Scientist: The target is a solute-binding protein family 3/N-terminal domain-containing protein from Alphaproteobacteria.

Target sequence: MNSRIAACLLVALSPLPAAAQQRPAVVSDEAFRVCGDPANMPFSNRDEGGFENKIAELIAAEVKLPLRYFWMPQGPGFVRNTLGTKLCDVIIGYASGADPVQNTNAYYKSAFVLVTKTGGPLDGVDRLSDERLKDKRIGLIAATPPSDYMLRYGLLPKAKSYPLIVDRRYDSPAEAMISDIVSGEIDAGILWGPNGGWFARQASAPLTVTALTHETNGPPMSFRITFGIRHGELEWKRRLNELIAGRQGEIDKILLGYGVPLLDDQDRPITKPRS

Starting minibinder: MKILSLEDKYASIKLNINDKELYLSFFLNKKRGSLEVRIYEPGGLQPQGFGELEIKVKKDGSLSLKPITPTTFTIEELEEIIEVVKKFYRKYLA

Backbone model:
Amino acid sequence: MNSRIAACLLVALSPLPAAAQQRPAVVSDEAFRVCGDPANMPFSNRDEGGFENKIAELIAAEVKLPLRYFWMPQGPGFVRNTLGTKLCDVIIGYASGADPVQNTNAYYKSAFVLVTKTGGPLDGVDRLSDERLKDKRIGLIAATPPSDYMLRYGLLPKAKSYPLIVDRRYDSPAEAMISDIVSGEIDAGILWGPNGGWFARQASAPLTVTALTHETNGPPMSFRITFGIRHGELEWKRRLNELIAGRQGEIDKILLGYGVPLLDDQDRPITKPRS
Amino acid sequence: MKILSLEDKYASIKLNINDKELYLSFFLNKKRGSLEVRIYEPGGLQPQGFGELEIKVKKDGSLSLKPITPTTFTIEELEEIIEVVKKFYRKYLA
């Protein structure tokens, strides 16, 4: 005796593809939205006076979109609280490396620099192993790659250390170091290239800015700087790479105008805009 | 692990872990009987290569850790870093 339970035919609903494939574009097509620091000269400020602000203006004009900023001080959580909120779409200055961003092609390369009085006894010094540095008072930012080389070469006993972490609304270690060179409190200073170049140019006396490209047996002293974007935004990356390549000469002109020491891929100085 | 420099009181290495490129500098202080290790990861908003972690190891094998900047390692990443530090401690300090 056959009891057949009648199988109910299930109506299959066709699921839509995953939300990531059907999402509206996250990158704005109504504005060029930059994740900016409101108080970080020479890079950026709220008055839009930094070289990252000028590069942003150049790109916004090229894509014919209004420029908008989402302002936040750079520090821990910056990427999560800017790019991650989707209120801005690009960070104009991000060193090439690991997560949390996707890097574009680099738009410049720079290095840590030695800053000295022009025409002084340290003229021509281009490496931290130079014997002329042995008894000199040298400024450095605490806990950065230059400190390892200074310790290795026995330069720390007379060194002046400047704080790494400050409230940049009130304090500028780079500016303080440059002032100390001018006054003779220290004989030389070591700064990240853009900071060294900008503040040396603002100084009341002539200063020489020399890239430290010979320090290769320890932590890196030179870096490739890219735009930072969210992971998975491949068309945005392609577009930004095209914009960088198409405007490299104008980008170089902006950077050189701020005193940024530019290097090519062989660590040779770039002193004129690239064509 | 790649050795970048090896000197009487100093070593520098490059270490790749989980796509992280780490630079470790080792400083031997014979007077105090300690090994200081500074760890850098290139990249980020401040390309100055902020020191992420400082480890100081004493002769008895006790250690202290001092974060230089807020940083995140997985348990596995930290284990690999410590295994390298232990090798230098055993060879040069212990």
């Amino acid at each position: 005796m056959n009891s057949r339970i009648a199988a109910c035919l299930l109506v299959a609903l066709s699921p839509l593809p995953a939300a990531a494939q059907q999402r509206p574009a996250v990158v704005s097509d109504e504005a060029f939205r930059v994740c900016g620091d409101p108080a970080n000269m020479p890079f950026s400020n709220r008055d839009e006076g930094g070289f990252e602000n000028k590069i942003a203006e150049l790109i916004a004009a090229e894509v014919k979109l209004p420029l908008r900023y989402f302002w936040m001080p750079q520090g821990p959580g910056f990427v999560r609280n800017t790019l991650g909120t989707k209120l801005c779409d690009v960070i104009i200055g991000y060193a090439s490396g690991a997560d949390p961003v996707q890097n574009t092609n680099a738009y410049y390369k720079s290095a840590f620099v030695l800053v000295t009085k022009t025409g002084g006894p340290l003229d021509g010094v281009d490496r931290l192993s130079d014997e002329r540095l042995k008894d000199k008072r040298i400024g450095l930012i605490a806990a950065t790659p230059p400190s390892d080389y200074m310790l290795r070469y026995g330069l720390l006993p007379k060194a002046k250390s400047y704080p790494l972490i400050v409230d940049r609304r009130y304090d500028s270690p780079a500016e303080a170091m440059i002032s100390d060179i001018v006054s003779g409190e220290i004989d030389a200073g070591i700064l990240w290239g853009p900071n060294g170049g900008w503040f040396a140019r603002q100084a009341s006396a002539p200063l020489t800015v020399t890239a430290l490209t010979h320090e290769t047996n320890g932590p890196p002293m030179s870096f490739r700087i890219t735009f930072g974007i969210r992971h998975g935004e491949l068309e945005w990356k392609r577009r930004l790479n095209e914009l960088i390549a198409g405007r490299q000469g104008e980008i170089d002109k902006i950077l050189l105008g701020y005193g940024v020491p530019l290097l090519d891929d062989q660590d040779r100085p770039i002193t004129k805009p690239r064509s | 692990m790649k050795i970048l420099s090896l000197e009487d009181k100093y070593a520098s290495i490059k270490l790749n872990i989980n796509d992280k490129e780490l630079y470790l500098s080792f400083f031997l202080n014979k007077k105090r009987g300690s090994l200081e290790v500074r760890i850098y990861e290139p990249g980020g908003l401040q390309p100055q290569g902020f020191g992420e972690l400082e480890i100081k190891v004493k002769k008895d094998g006790s250690l202290s850790l001092k974060p230089i900047t807020p940083t995140t390692f997985t348990i596995e990443e930290l284990e690999e870093i410590i295994e390298v530090v232990k090798k230098f401690y055993r060879k040069y300090l212990a």

Colleague: All structures and binding effects here are predicted by computation rather than measured in a laboratory.

Scientist: What does the first step, E7D+F88V, do to the binder?

Colleague: The modelled interaction is about the same, so the parent sequence stays. Binder Glu7 forms a salt bridge with target Arg152 that the shorter aspartate loses, suggesting the bridge is dispensable. Position 88 has no steady target contact either way.

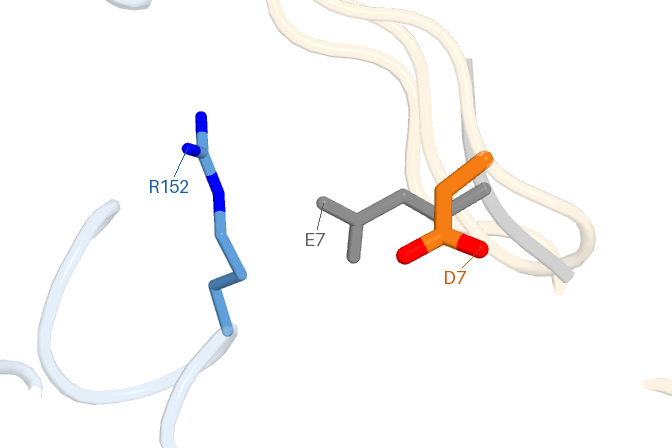
E7D beside target Arg152, with the old side chain gray, the new one orange and the target blue. Only one of the repeated predictions is pictured each time, with dashes for its possible hydrogen bonds; a bond that most other predictions lack is treated as absent in the text.

Scientist: And E7Y+R38G?

Colleague: The modelled interaction gets far weaker, with no reliable placement of the binder. In the parent sequence, Arg38 on the fourth strand hydrogen-bonds to target Ser147 and pairs with target Asp148. Glycine can do neither, though replacing binder Glu7 may also contribute.

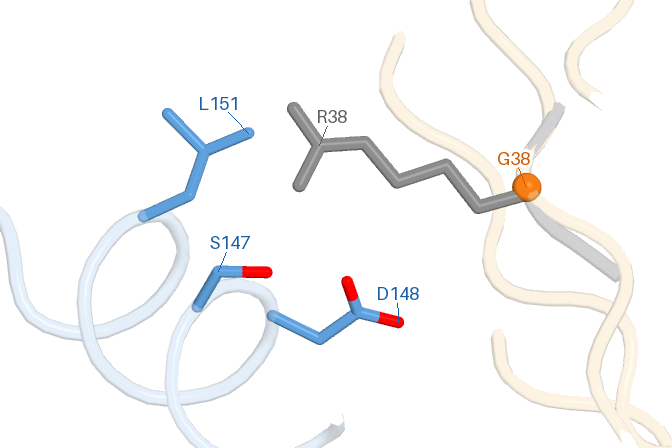
R38G overlaid on the parent's pose, near target Ser147, Asp148 and Leu151.

Scientist: What about Y10L+D19L?

Colleague: Predicted binding is much weaker, and the pose is uncertain. Binder Tyr10, on the second strand, rests against target Arg152, while binder Asp19 has no steady partner. Losing the aromatic ring is a plausible cause.

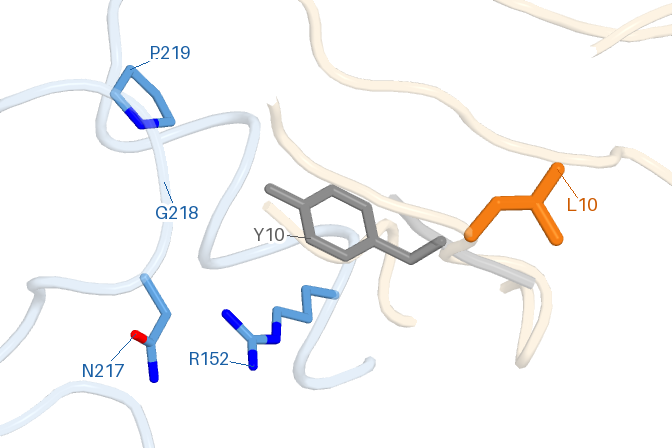
Y10L overlaid on the parent's pose, near target Arg152 and Asn217.

Scientist: How does R38M+Q46K fare?

Colleague: The modelled interaction weakens sharply, leaving no dependable pose. Methionine is long but lacks the charge of binder Arg38. Binder Gln46 only brushes target Asn40 and Arg168, although a lysine there might repel that arginine.

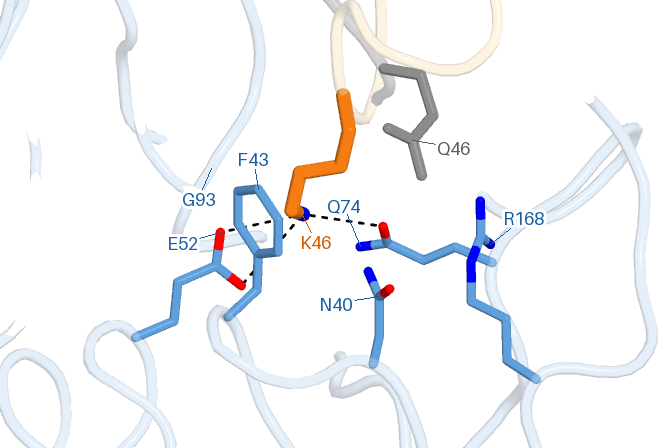
Q46K with target Asn40, Phe43, Glu52 and Arg168.

Scientist: And D19A+R38E?

Colleague: Again the modelled interaction is far weaker. Binder Glu38 loses the bonds arginine makes and merely grazes target Ser147, while binder Ala19 grazes target Asp99. The pose shifts, separating binder Glu7 from target Arg152 and costing binder Phe27 and Tyr40 contacts with target Asp148. Every Arg38 replacement accompanies a large loss, suggesting arginine suits this acidic spot, though none comes alone.

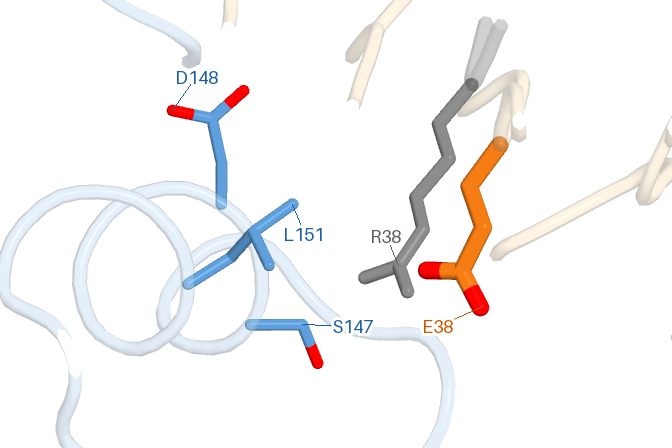
R38E beside target Ser147, Asp148 and Leu151.

Scientist: What happens with L4F+G44E?

Colleague: Predicted binding drops steeply, and no trustworthy pose emerges. In the parent sequence, Leu4 lies against target Gly218, and loop residue Gly44 makes a backbone hydrogen bond with target Ala95. That close approach may leave no room for glutamate, but the bulkier phenylalanine could also interfere.

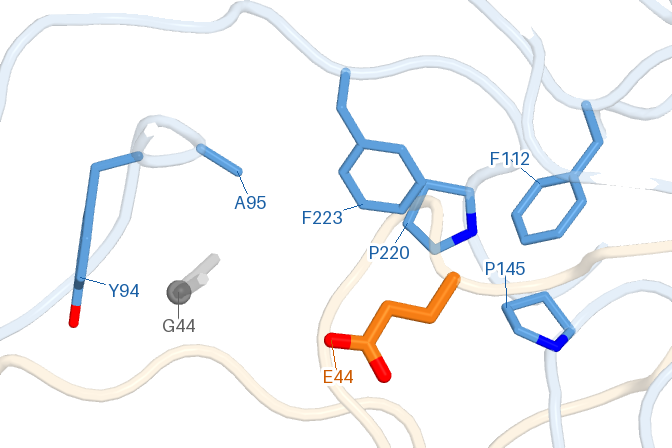
G44E overlaid on the parent's pose, near target Tyr94, Ala95 and Phe223.

Scientist: And S12I+L45N?

Colleague: The modelled interaction becomes much weaker, without a settled pose. Binder Leu45 nestles among target Gln74, Phe78, Ile91 and Tyr94, a largely hydrophobic patch that probably suits asparagine poorly. Binder Ser12 only skims target Asn217 to Pro219.

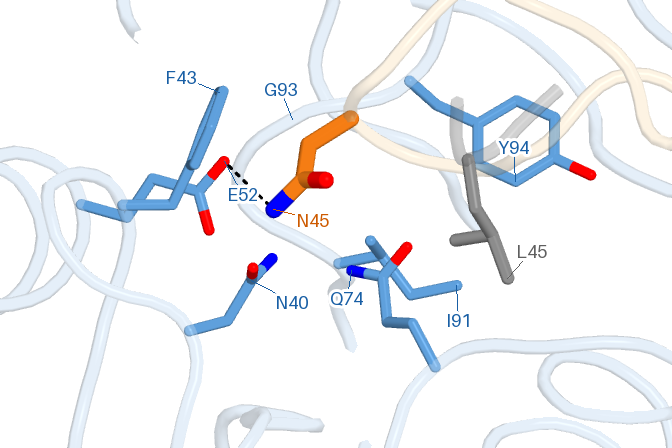
L45N among target Gln74, Ile91 and Tyr94.

Scientist: What does S5A+G51A do?

Colleague: The modelled interaction gets stronger, and this becomes the parent sequence. On the binder's first strand, Ala5 gives up serine's hydrogen bond to target Arg152. In the loop, Ala51 turns a glancing contact with target Ala143 into a backbone hydrogen bond. Alanine may steady the loop by being less flexible than glycine, but either substitution could be responsible.

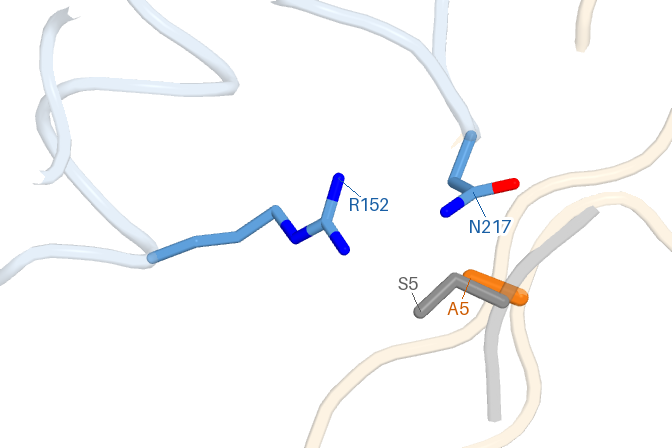
S5A beside target Arg152 and Asn217.

Scientist: How about L45A+Q46M?

Colleague: Predicted binding is far weaker than for the new parent sequence. Binder Ala45 still touches target Gln74 and Tyr94 but no longer reaches Phe78, and binder residue 46 moves from target Phe43 to Leu164. Both Leu45 replacements fit a need for hydrophobic bulk, though neither is isolated.

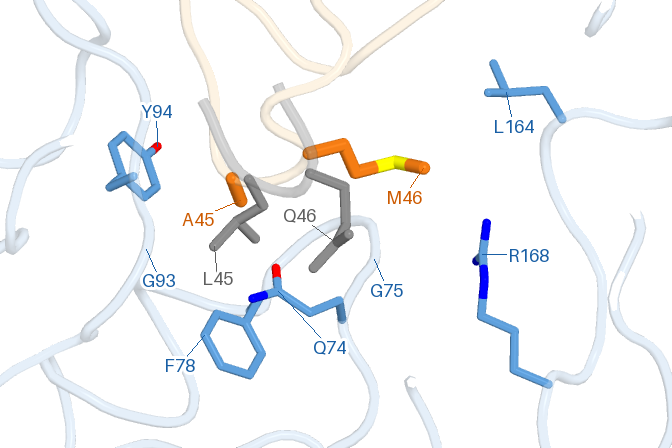
L45A+Q46M with target Gln74, Phe78, Tyr94 and Leu164.

Scientist: And L4V+Y40F?

Colleague: This step weakens the modelled interaction. Without its hydroxyl, binder residue 40 loses a hydrogen bond to target Asp148, and its contact with target Pro145 goes too. Binder Val4 keeps target Asn217 but loses Gly218. Either trimming could matter.

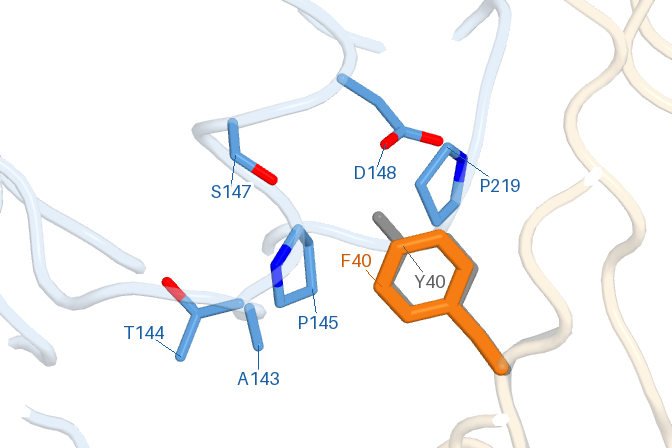
Y40F near target Pro145, Asp148 and Pro219.

Scientist: What comes of Y10L+S12K?

Colleague: A much weaker modelled interaction, with no convincing pose. Lysine adds bulk and charge where binder Ser12 skims target Asn217 to Pro219. Still, Y10L now features in two large losses with different partners, which points to the ring against target Arg152.

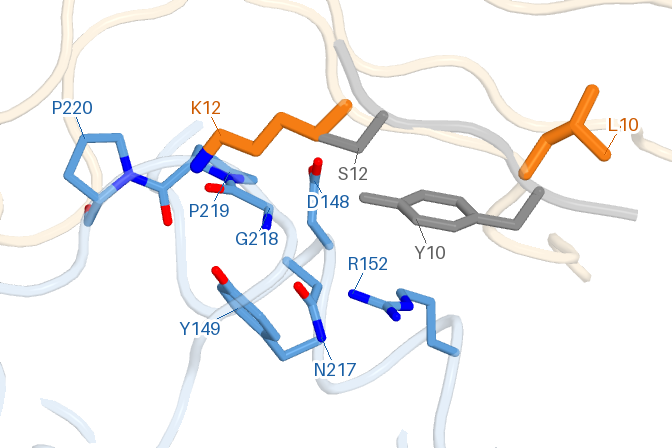
Y10L+S12K overlaid on the parent's pose, near target Arg152, Asn217 and Pro219.

Scientist: What about Q46H+Q48P?

Colleague: The modelled interaction strengthens, and both substitutions join the parent sequence. Binder His46 keeps target Phe43, adds Gly93 and hydrogen-bonds to Glu52. Binder Pro48 keeps target Trp192 and adds Ala95 and Phe223, perhaps also stiffening the loop. Elsewhere, binder Tyr10 gains a hydrogen bond to target Asp148, binder Pro47 meets target Leu164, and binder Asp19 no longer sits near the like-charged target Asp99.

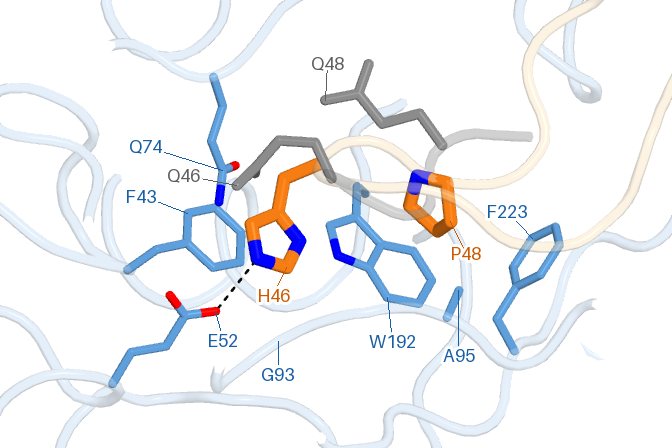
Q46H+Q48P with target Phe43, Glu52, Trp192 and Phe223.

Scientist: And A5T+A51L?

Colleague: Predicted binding hardly moves, so neither is kept. Binder Thr5 hydrogen-bonds to the backbone of target Asn217, which alanine simply touches. Binder Leu51 retains the backbone bond to target Ala143 and adds packing there. Binder Tyr10 loses its bond to target Asp148, possibly offsetting these gains.

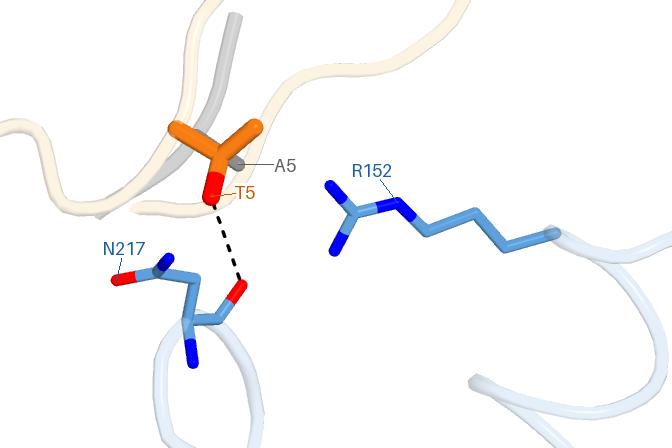
A5T beside target Arg152 and Asn217.

Scientist: How does F50W+P70E compare?

Colleague: The modelled interaction holds level, and the parent sequence stands. Like phenylalanine, binder Trp50 lies against target Thr144 and Leu164. Binder residue 70 trades packing against target Pro76 for a salt bridge with Arg80, and binder Pro42 gains a backbone bond to target Ala98. The contacts don't explain why no gain follows.

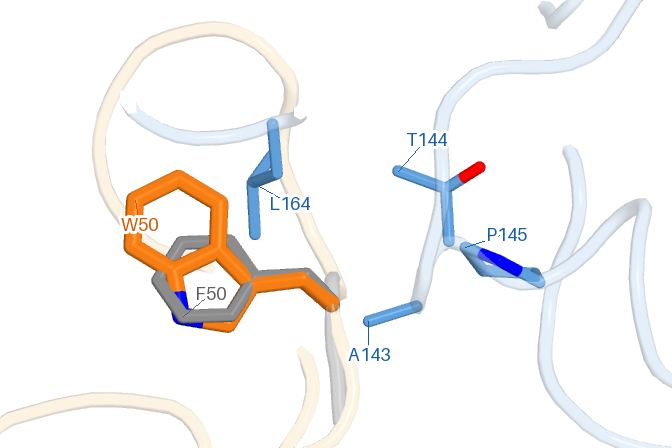
F50W near target Thr144 and Leu164.

Scientist: And P42Y+F50M?

Colleague: There is little change in predicted binding, so neither carries forward. Binder Tyr42 settles against target Ser96, Pro220 and Phe223, which proline only grazes, and hydrogen-bonds to the backbone of target Arg224. Binder Met50 keeps target Leu164 but loses Thr144, while binder Ala51 gains packing against target Ala143. The effects may cancel.

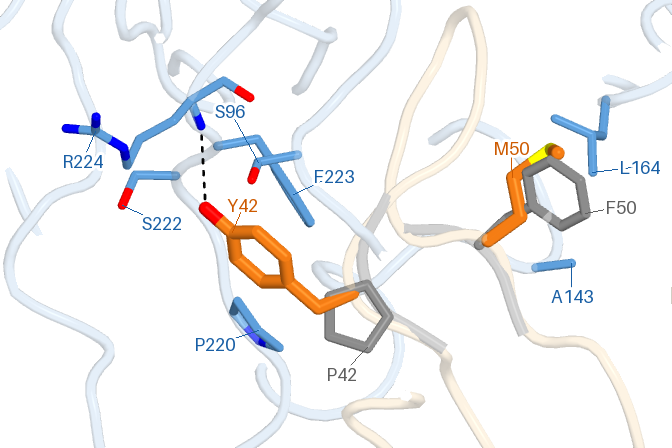
P42Y+F50M with target Ser96, Leu164, Pro220 and Arg224.

Scientist: What does I13V+H46Q do?

Colleague: It leaves the modelled interaction about even, and the parent sequence stays. Binder residue 13 has no steady target contact in either form. The restored Gln46 keeps target Phe43 and Glu52, loses Gly93, touches Ile225 and hydrogen-bonds to Tyr108 and Trp192. Since histidine appears replaceable, Pro48 probably accounts for much of their earlier joint gain.

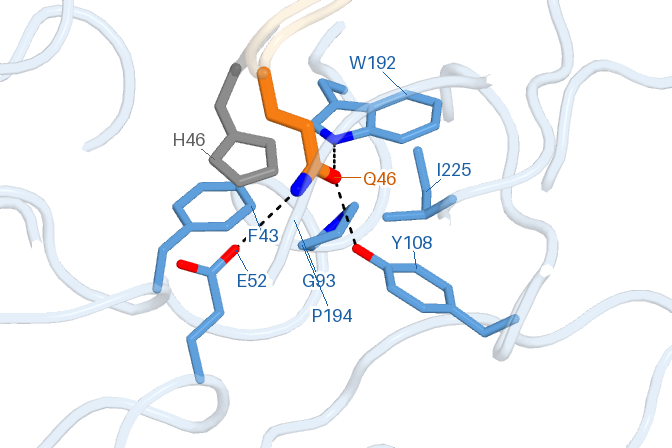
H46Q among target Phe43, Glu52, Tyr108 and Trp192.

Scientist: Which design is best overall?

Colleague: The one carrying S5A+Q46H+Q48P+G51A, whose modelled interaction is far stronger than at the start: MKILALEDKYASIKLNINDKELYLSFFLNKKRGSLEVRIYEPGGLHPPGFAELEIKVKKDGSLSLKPITPTTFTIEELEEIIEVVKKFYRKYLA

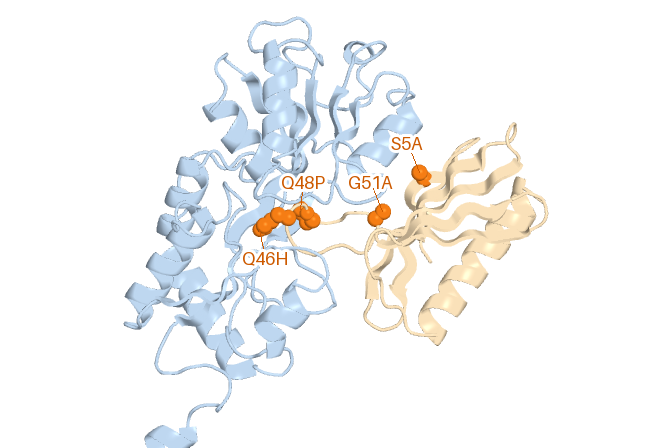
The final complex, with the target pale blue, the binder pale orange and the side chains that differ from the start as orange spheres.

Scientist: So what does this target want from a binder?

Colleague: The predictions favor two contact regions. On the binder's strands, Arg38, Tyr10 and Tyr40, supported by Ser25 and Phe27, offer positive charge, aromatic rings and hydroxyls around target Ser147, Asp148 and Arg152. In the binder's loop, the models favor a bulky hydrophobic Leu45 against target Phe78 and Tyr94, Pro48 against target Trp192 and Phe223, and backbone bonds from Gly44 and Ala51 to target Ala95 and Ala143. Histidine or glutamine at binder position 46 can hydrogen-bond to target Glu52.

Binder positions 5, 42, 50 and 70 look more tolerant, and extra contacts there need not improve predicted binding. Bearing in mind that the substitutions come in pairs, the predictions argue against replacing Arg38, removing the Tyr10 ring or Tyr40 hydroxyl, putting glutamate at position 44, or making Leu45 small or polar.